Side-chain swaps in a nanobody against a NUDIX hydrolase

Target, a NUDIX hydrolase: MLMTTAKPLMILIAGPYRSGTGDHPDLLAANLRRLEEAAWPIFRAGHVPMIGEWVALPVLRGAGTDGVGDPIAQEVLYPTAQRLLQHCDAVLRLPGASTGADQDVAIARERGVPVYYDVADVPGVAA

Starting nanobody, numbered sequentially along the chain: QLQLVESGGGLVQAGGSMRLSCAASGSIPDSNDGWHRQAPGKQRELVAAISDGYTYYDDSVKGRFTISRDNTKNTVYLQMNSLKVEDTAVYYCARYPFGKGNKDYWGQGTQVTVSS

Predicted structure:
């Protein structure tokens, strides 16, 4: 295993989840897998990758629903990412139209934490 | 207003090929595109979808079906090869607009019948 960096970061991976999917489960799953593709290089660089949906979706199951179209999903998905972001050291904004990801970037900028647009720009990630 | 019109369906022998087209009339919000199908007595299921840089295929059609998009013609295609009787269904094209509050757009469907 490659050695960790001198300072591990928690990095929020932000990008499309519901956007452009019609809330169809297979398309949602495909978007999540696409976000997860960035997780391995971030981990290899000695950081902790974080995706809001990794936390929010189990919370939705605890509320008695798995459907992102359920009204309660609006009360969970967005606030989960915002709460997580308060504890993240950076954001990686992946391509694709997403209001939620744009809001994550705006919050990151208000907090003065870095926003990366290419996984290769994350400290310690190999080109 | 936006209307999606499928074409290219019909009768085909098992093992054959068919190409479906989905043209949009009018202005569309930026969107991803998809094809669904509904066999008699079954729920409508997602068959394929295309976004910028990515495609999705249901396992039952992987390697046989190809979705593509021609942005200059505002048209989405489904190339179906090695057709099986199980592919018999009404095929619907769909657009999934980006952004909050936008609803999906659906075509009226085109019948595909695969005979043995």
């Amino acid at each position: 295993m490659l050695m960790t960096t001198a300072k591990p970061l928690m990095i929020l991976i932000a990008g499309p989840y519901r956007s452009g999917t019609g809330d169809h489960p297979d398309l949602l799953a495909a978007n999540l897998r696409r976000l997860e593709e960035a997780a391995w290089p971030i981990f290899r660089a000695g950081h902790v990758p974080m995706i809001g949906e990794w936390v929010a979706l189990p919370v939705l199951r605890g509320a008695g629903t798995d459907g992102v179209g359920d009204p309660i999903a609006q009360e969970v998905l967005y606030p989960t990412a915002q709460r997580l972001l308060q504890h993240c050291d950076a954001v990686l904004r992946l391509p694709g139209a997403s209001t939620g990801a744009d809001q994550d970037v705006a919050i990151a900028r208000e907090r003065g934490v870095p926003v990366y647009y290419d996984v290769a720009d994350v400290p310690g990630v190999a080109a | 207003q936006l209307q999606l019109v499928e074409s290219g369906g019909g009768l085909v022998q098992a093992g054959g090929s068919m190409r479906l087209s989905c043209a949009a009339s009018g202005s569309i919000p930026d969107s991803n595109d998809g094809w669904h199908r509904q066999a008699p007595g079954k729920q409508r299921e997602l068959v394929a979808a295309i976004s910028d840089g990515y495609t999705y295929y249901d396992d039952s059609v992987k390697g046989r079906f190809t979705i593509s998009r021609d942005n200059t013609k505002n048209t989405v295609y489904l190339q179906m090869n090695s057709l099986k009787v199980e592919d018999t269904a009404v095929y619907y094209c769909a657009r999934y607009p980006f952004g909050k509050g936008n609803k999906d757009y659906w075509g009226q469907g085109t019948q595909v019948t695969v005979s043995s």

All structures and binding effects described here were predicted by computation, and none was measured in an experiment.

The first mutant, Y56F in CDR2, was expected to hurt binding relative to the starting nanobody, which remained the baseline. Y56 had hydrogen-bonded to target D26 and rested against the helical D26 and L27. Phenylalanine lacks the hydroxyl for that bond, which may be why the mutant could not be placed reliably on the target.

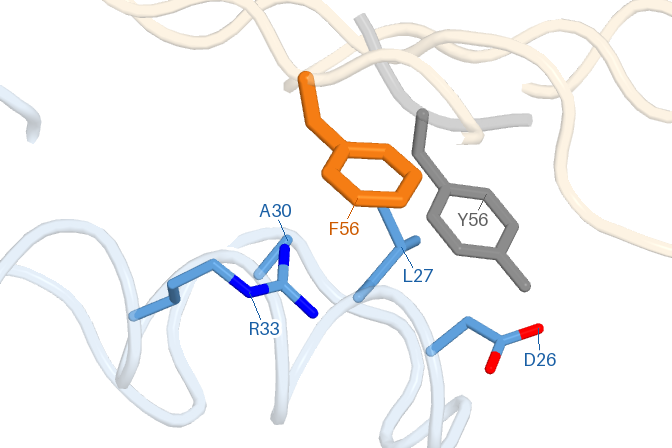
Y56F is shown near target D26, L27, A30 and R33, with the old side chain gray, the new one orange and the target residues blue. Only one of the repeated predictions is pictured each time, with dashes for its possible hydrogen bonds; the discussion ignores those that don't recur across predictions.

K100D, in CDR3, was expected to help and became the baseline. The lysine had only grazed target Q74, whereas the aspartate lay against target R18 and hydrogen-bonded to Y78. A short acidic side chain probably suited the neighborhood of an arginine better than a long basic one.

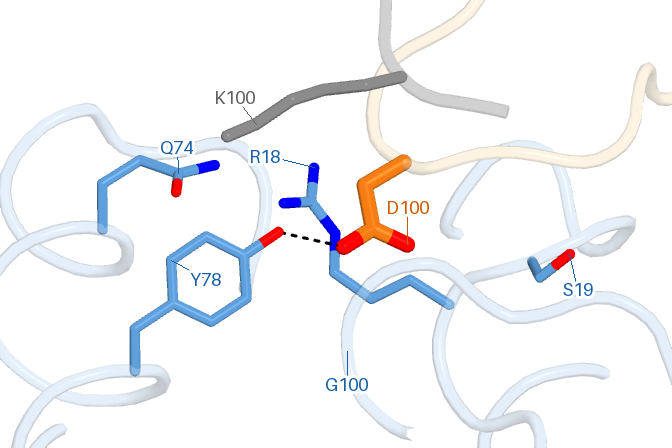
K100D is shown with target R18, S19, Q74 and Y78.

The CDR3 pair Y96F/F98L was predicted to hurt greatly. Y96 had covered target G20, T21, G22, H24 and L27, and F98 had touched target G20 and A97. With a hydroxyl gone from one position and a ring from the other, no dependable binding arrangement emerged, though this mutant alone could not apportion the blame.

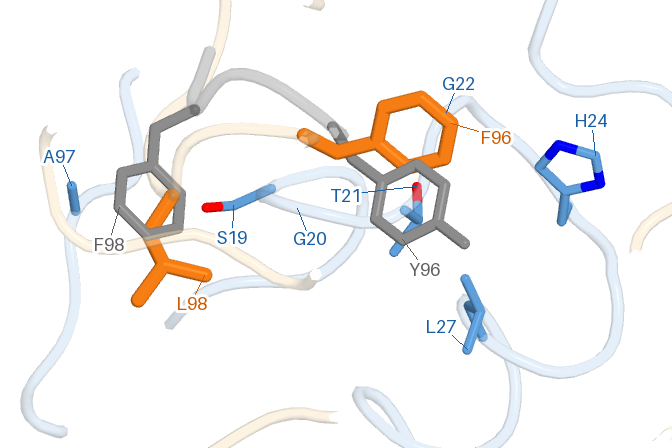
Y96F/F98L is shown with target residues including G20, T21, L27 and A97.

For P97D, also in CDR3, the expectation was that it would hurt. The proline's backbone had hydrogen-bonded to that of target G20, which the aspartate hardly reached. Binder F98 and N102 gained contacts, but G99 lost its bond to target S19 and D100 its packing against target R18. Proline's rigidity may have held the loop in a useful shape.

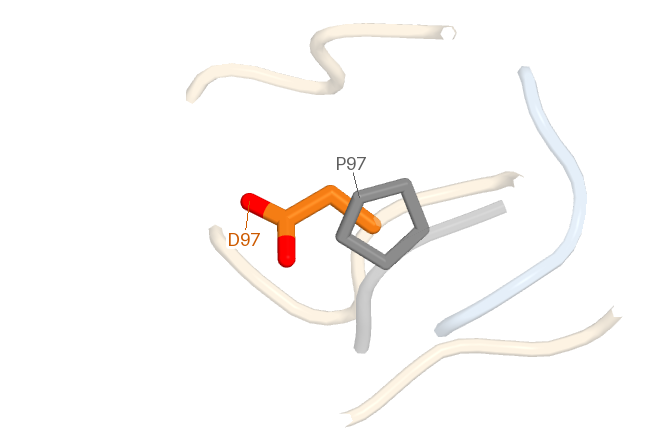
P97D is shown with no target residue near enough to be drawn.

Y96D/G99Q was expected to hurt severely, and its placement on the target was uncertain. The baseline had offered the broad Y96 ring to the target and a backbone hydrogen bond from G99 to target S19. Replacing a packed ring with a small charged group was a plausible cause, although the two swaps were not separated here.

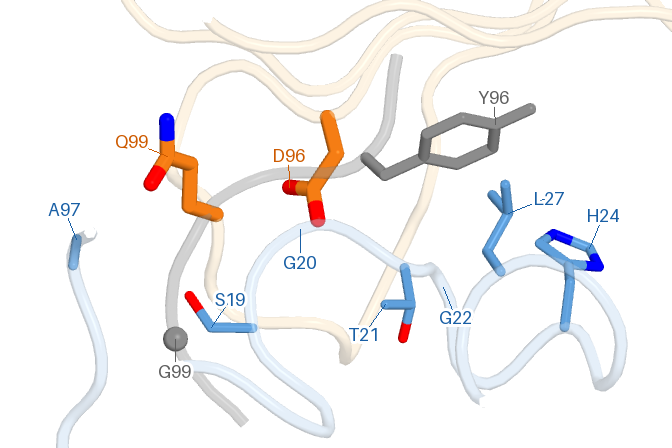
Y96D/G99Q is laid onto the baseline's pose beside target S19 to G22, H24 and L27.

Y56H left predicted binding about the same, so the baseline kept its tyrosine. Histidine preserved both the hydrogen bond to target D26 and the packing against D26 and L27. Set beside Y56F, this suggested that the position needed a hydrogen-bonding group as well as a ring.

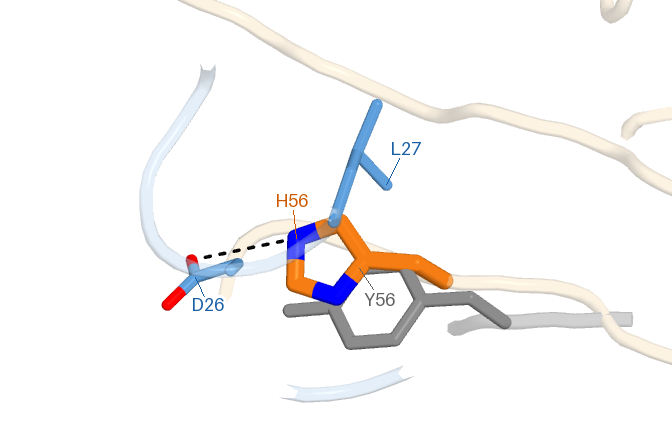
Y56H is shown with target D26 and L27.

D104V, near the end of CDR3, was expected to help greatly and was carried forward. The aspartate had hydrogen-bonded to target H24, while the valine merely brushed target G22. Around it, framework L46 gained packing against target H24, D100 a backbone bond to target R18, and N102 contact with target D23, while Y96 lost touch with target G22 and H24. The benefit may have come from this rearrangement, or from removing a negative charge near the target's acidic D23.

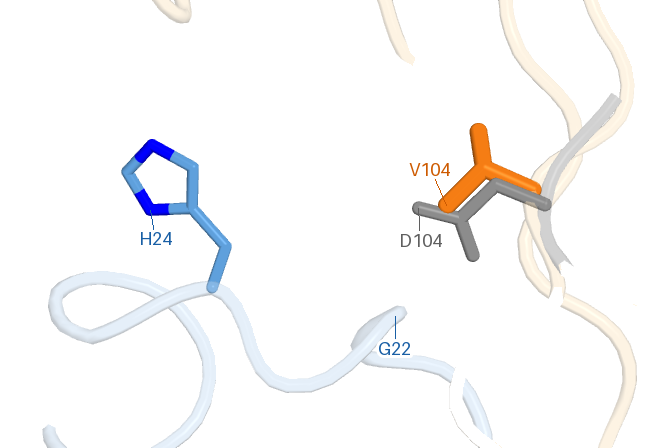
D104V is shown with target G22 and H24.

A further swap there, V104Q, was predicted to hurt. Glutamine packed against and hydrogen-bonded to target H24 and the G22 backbone, and binder Y96 regained its contact with H24 while L46 lost its own. Both polar residues tried at 104 thus bonded to target H24 and fared worse than valine, perhaps because that histidine was better left to the binder's L46.

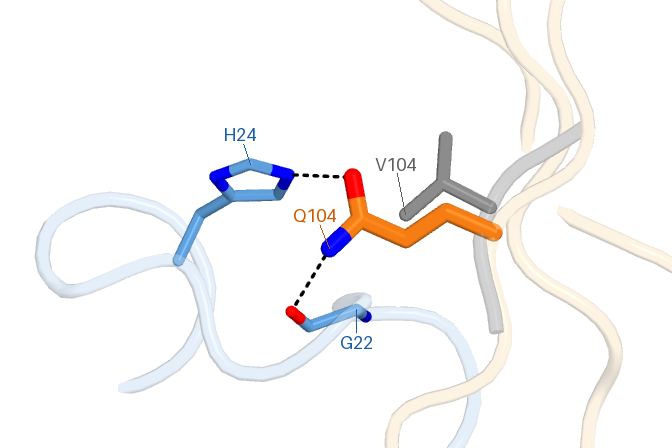
V104Q is shown with target G22 and H24.

Together, the swaps in S51L/N102G were expected to help, and both entered the baseline. In CDR2, serine had scarcely reached target R34, whereas leucine settled against target L27, a natural hydrophobic partner. Binder D52 also gained packing against target G96 and a hydrogen bond to the A97 backbone. In CDR3, glycine gave up the asparagine's packing against target D23 and only skimmed the surface. Neither swap was tried alone, so the credit belonged to the pair.

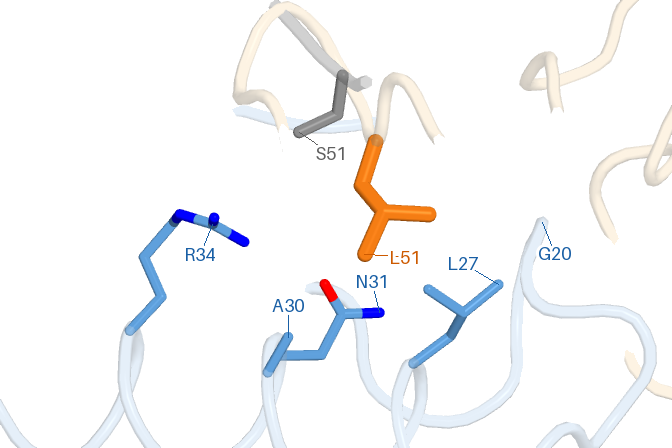
S51L is shown with target G20, L27, A30, N31 and R34.

L51E was expected to hurt. Glutamate formed a salt bridge with target R34, but the packing against target L27 disappeared, as did the contacts of binder D52 with target G96 and A97. The new charge pair apparently did not repay those losses.

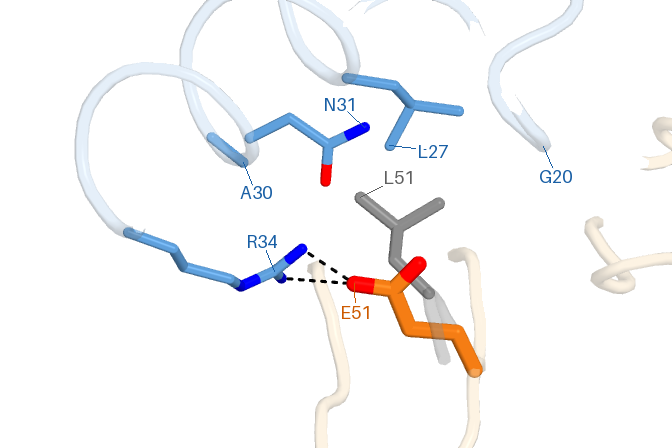
L51E is shown with target residues including L27 and R34.

On its own, Y96F was predicted to hurt badly. Phenylalanine lay against target G20, T21 and L27 just as tyrosine had, and binder Y54 even gained contact with target A30. The hydroxyl therefore seemed important, but the contacts did not explain why.

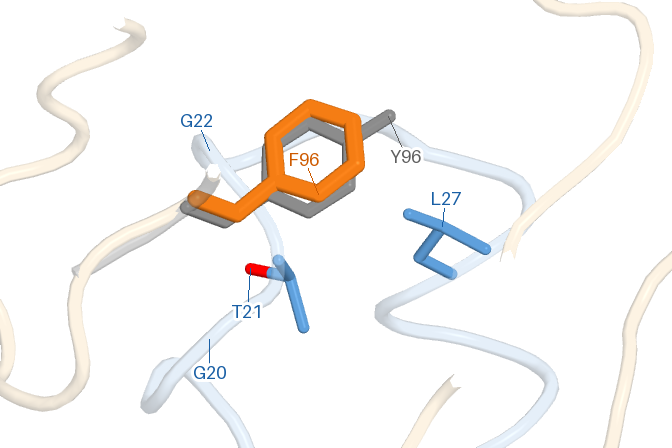
Y96F is shown with target G20, T21, G22 and L27.

G99Q alone was expected to make little difference and was not kept. Glutamine made no lasting target contact, but the backbone hydrogen bond to target S19 passed from binder position 99 to F98, which may have compensated. Although the baseline had since changed, this pointed to Y96D as the likelier problem in Y96D/G99Q.

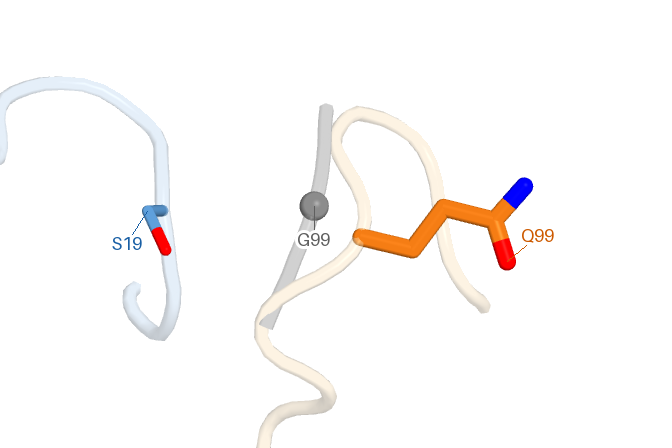
G99Q is shown with target S19.

N32Y/G102H, spanning CDR1 and CDR3, was expected to hurt greatly. N32 had touched target G20 and hydrogen-bonded to its backbone; the tyrosine instead met target L27 and bonded to N31, while the histidine leaned on target R18. The nanobody shifted, and despite some new contacts, A49 and L51 left target L27 and D52 left target G96. The bulky tyrosine may have displaced CDR2, but the histidine's share was unknown.

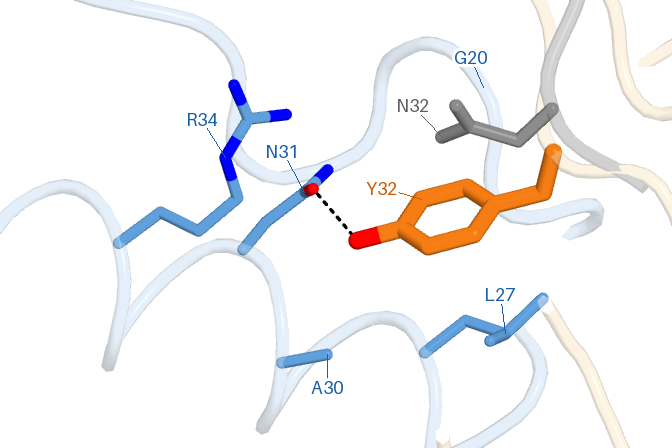
N32Y is shown near target G20, L27 and N31, with the old binder laid onto the new pose.

The prediction for Y56R/Y96W was that it would hurt heavily, and no convincing complex was found. Both tyrosines had bordered target L27, with Y56 also bonded to target D26. A flexible arginine and a larger tryptophan may have fitted these sites poorly, although either could have been responsible.

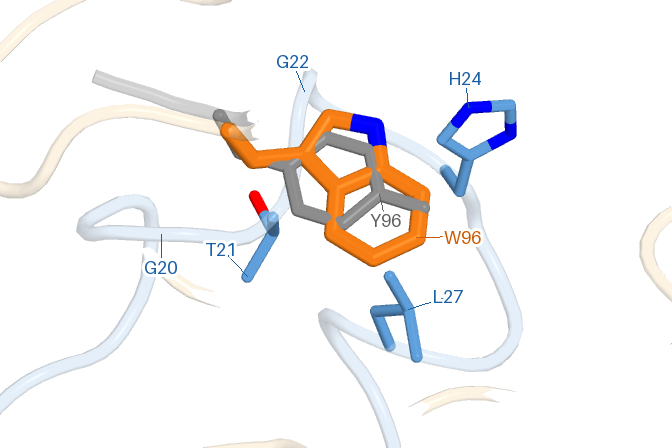
Y96W is shown with target G20, T21, G22, H24 and L27.

N32E/A49M was likewise expected to hurt severely, leaving the nanobody's position unresolved. N32 had bonded to the target G20 backbone, and the small A49 of CDR2 had sat against target L27. Glutamate lacks asparagine's hydrogen-bond donor and methionine needs more room than alanine, so either swap might have spoiled the fit.

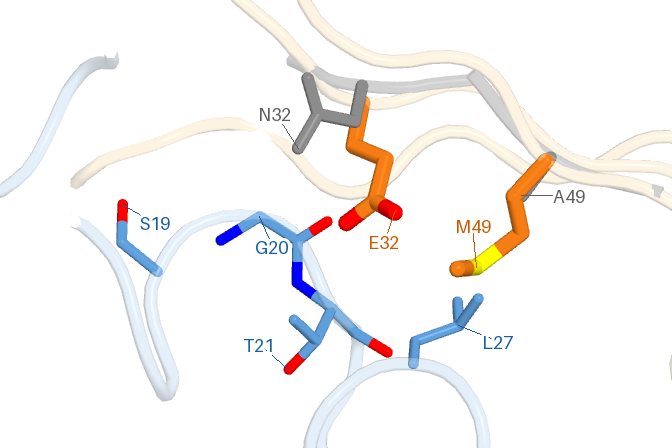
N32E/A49M is laid onto the baseline's pose beside target S19, G20, T21 and L27.

Y96F/D100E was predicted to hurt by a wide margin. Phenylalanine again kept the tyrosine's packing, while glutamate held on to target Y78 but lost the aspartate's contacts with target R18. Because Y96F alone had been so costly, this said little about D100E itself.

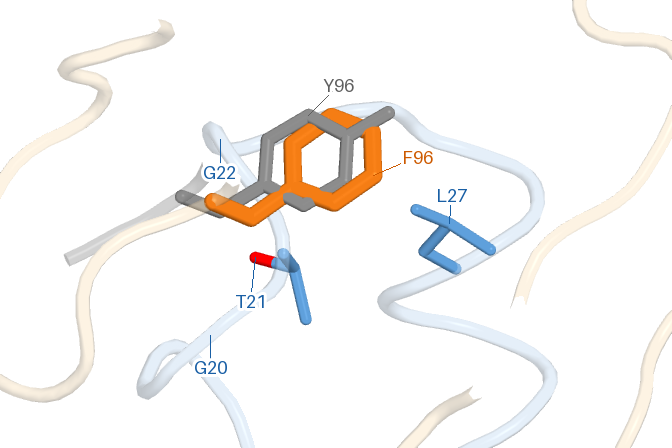
Y96F is shown beside target G20, T21, G22 and L27.

The best design overall carried S51L/K100D/N102G/D104V. It was expected to bind far better than the starting nanobody, and its interface was modelled with confidence.

Final nanobody: QLQLVESGGGLVQAGGSMRLSCAASGSIPDSNDGWHRQAPGKQRELVAAILDGYTYYDDSVKGRFTISRDNTKNTVYLQMNSLKVEDTAVYYCARYPFGDGGKVYWGQGTQVTVSS

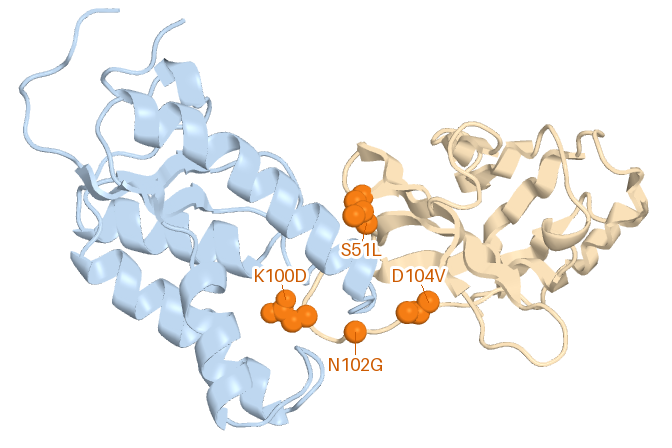
The whole final complex is shown with the target pale blue, the binder pale orange and the side chains that differ from the start as orange spheres.

The predictions favored a binder that held both the target loop from R18 to H24 and the helix bearing D26 and L27. Against the loop, they favored tyrosine specifically at binder position 96, proline at 97 and aspartate at 100, the last beside target R18 and Y78. Binder N32 and F98 also met target G20, though they were only ever changed alongside other residues. Against the helix, the preference was for a hydrogen-bonding ring at binder position 56, tyrosine or histidine, facing target D26, and for the hydrophobic L46, A49 and L51 around target L27, with binder D52 reaching target G96 and A97. Valine was preferred at binder position 104, and position 99 tolerated glutamine.

The predictions disfavored stripping the hydroxyl from binder Y56 or Y96, placing an acid at 51 or 97, and using aspartate or glutamine at 104. An added hydrogen bond or salt bridge did not improve expected binding at 51 or 104, where it came at the cost of packing nearby.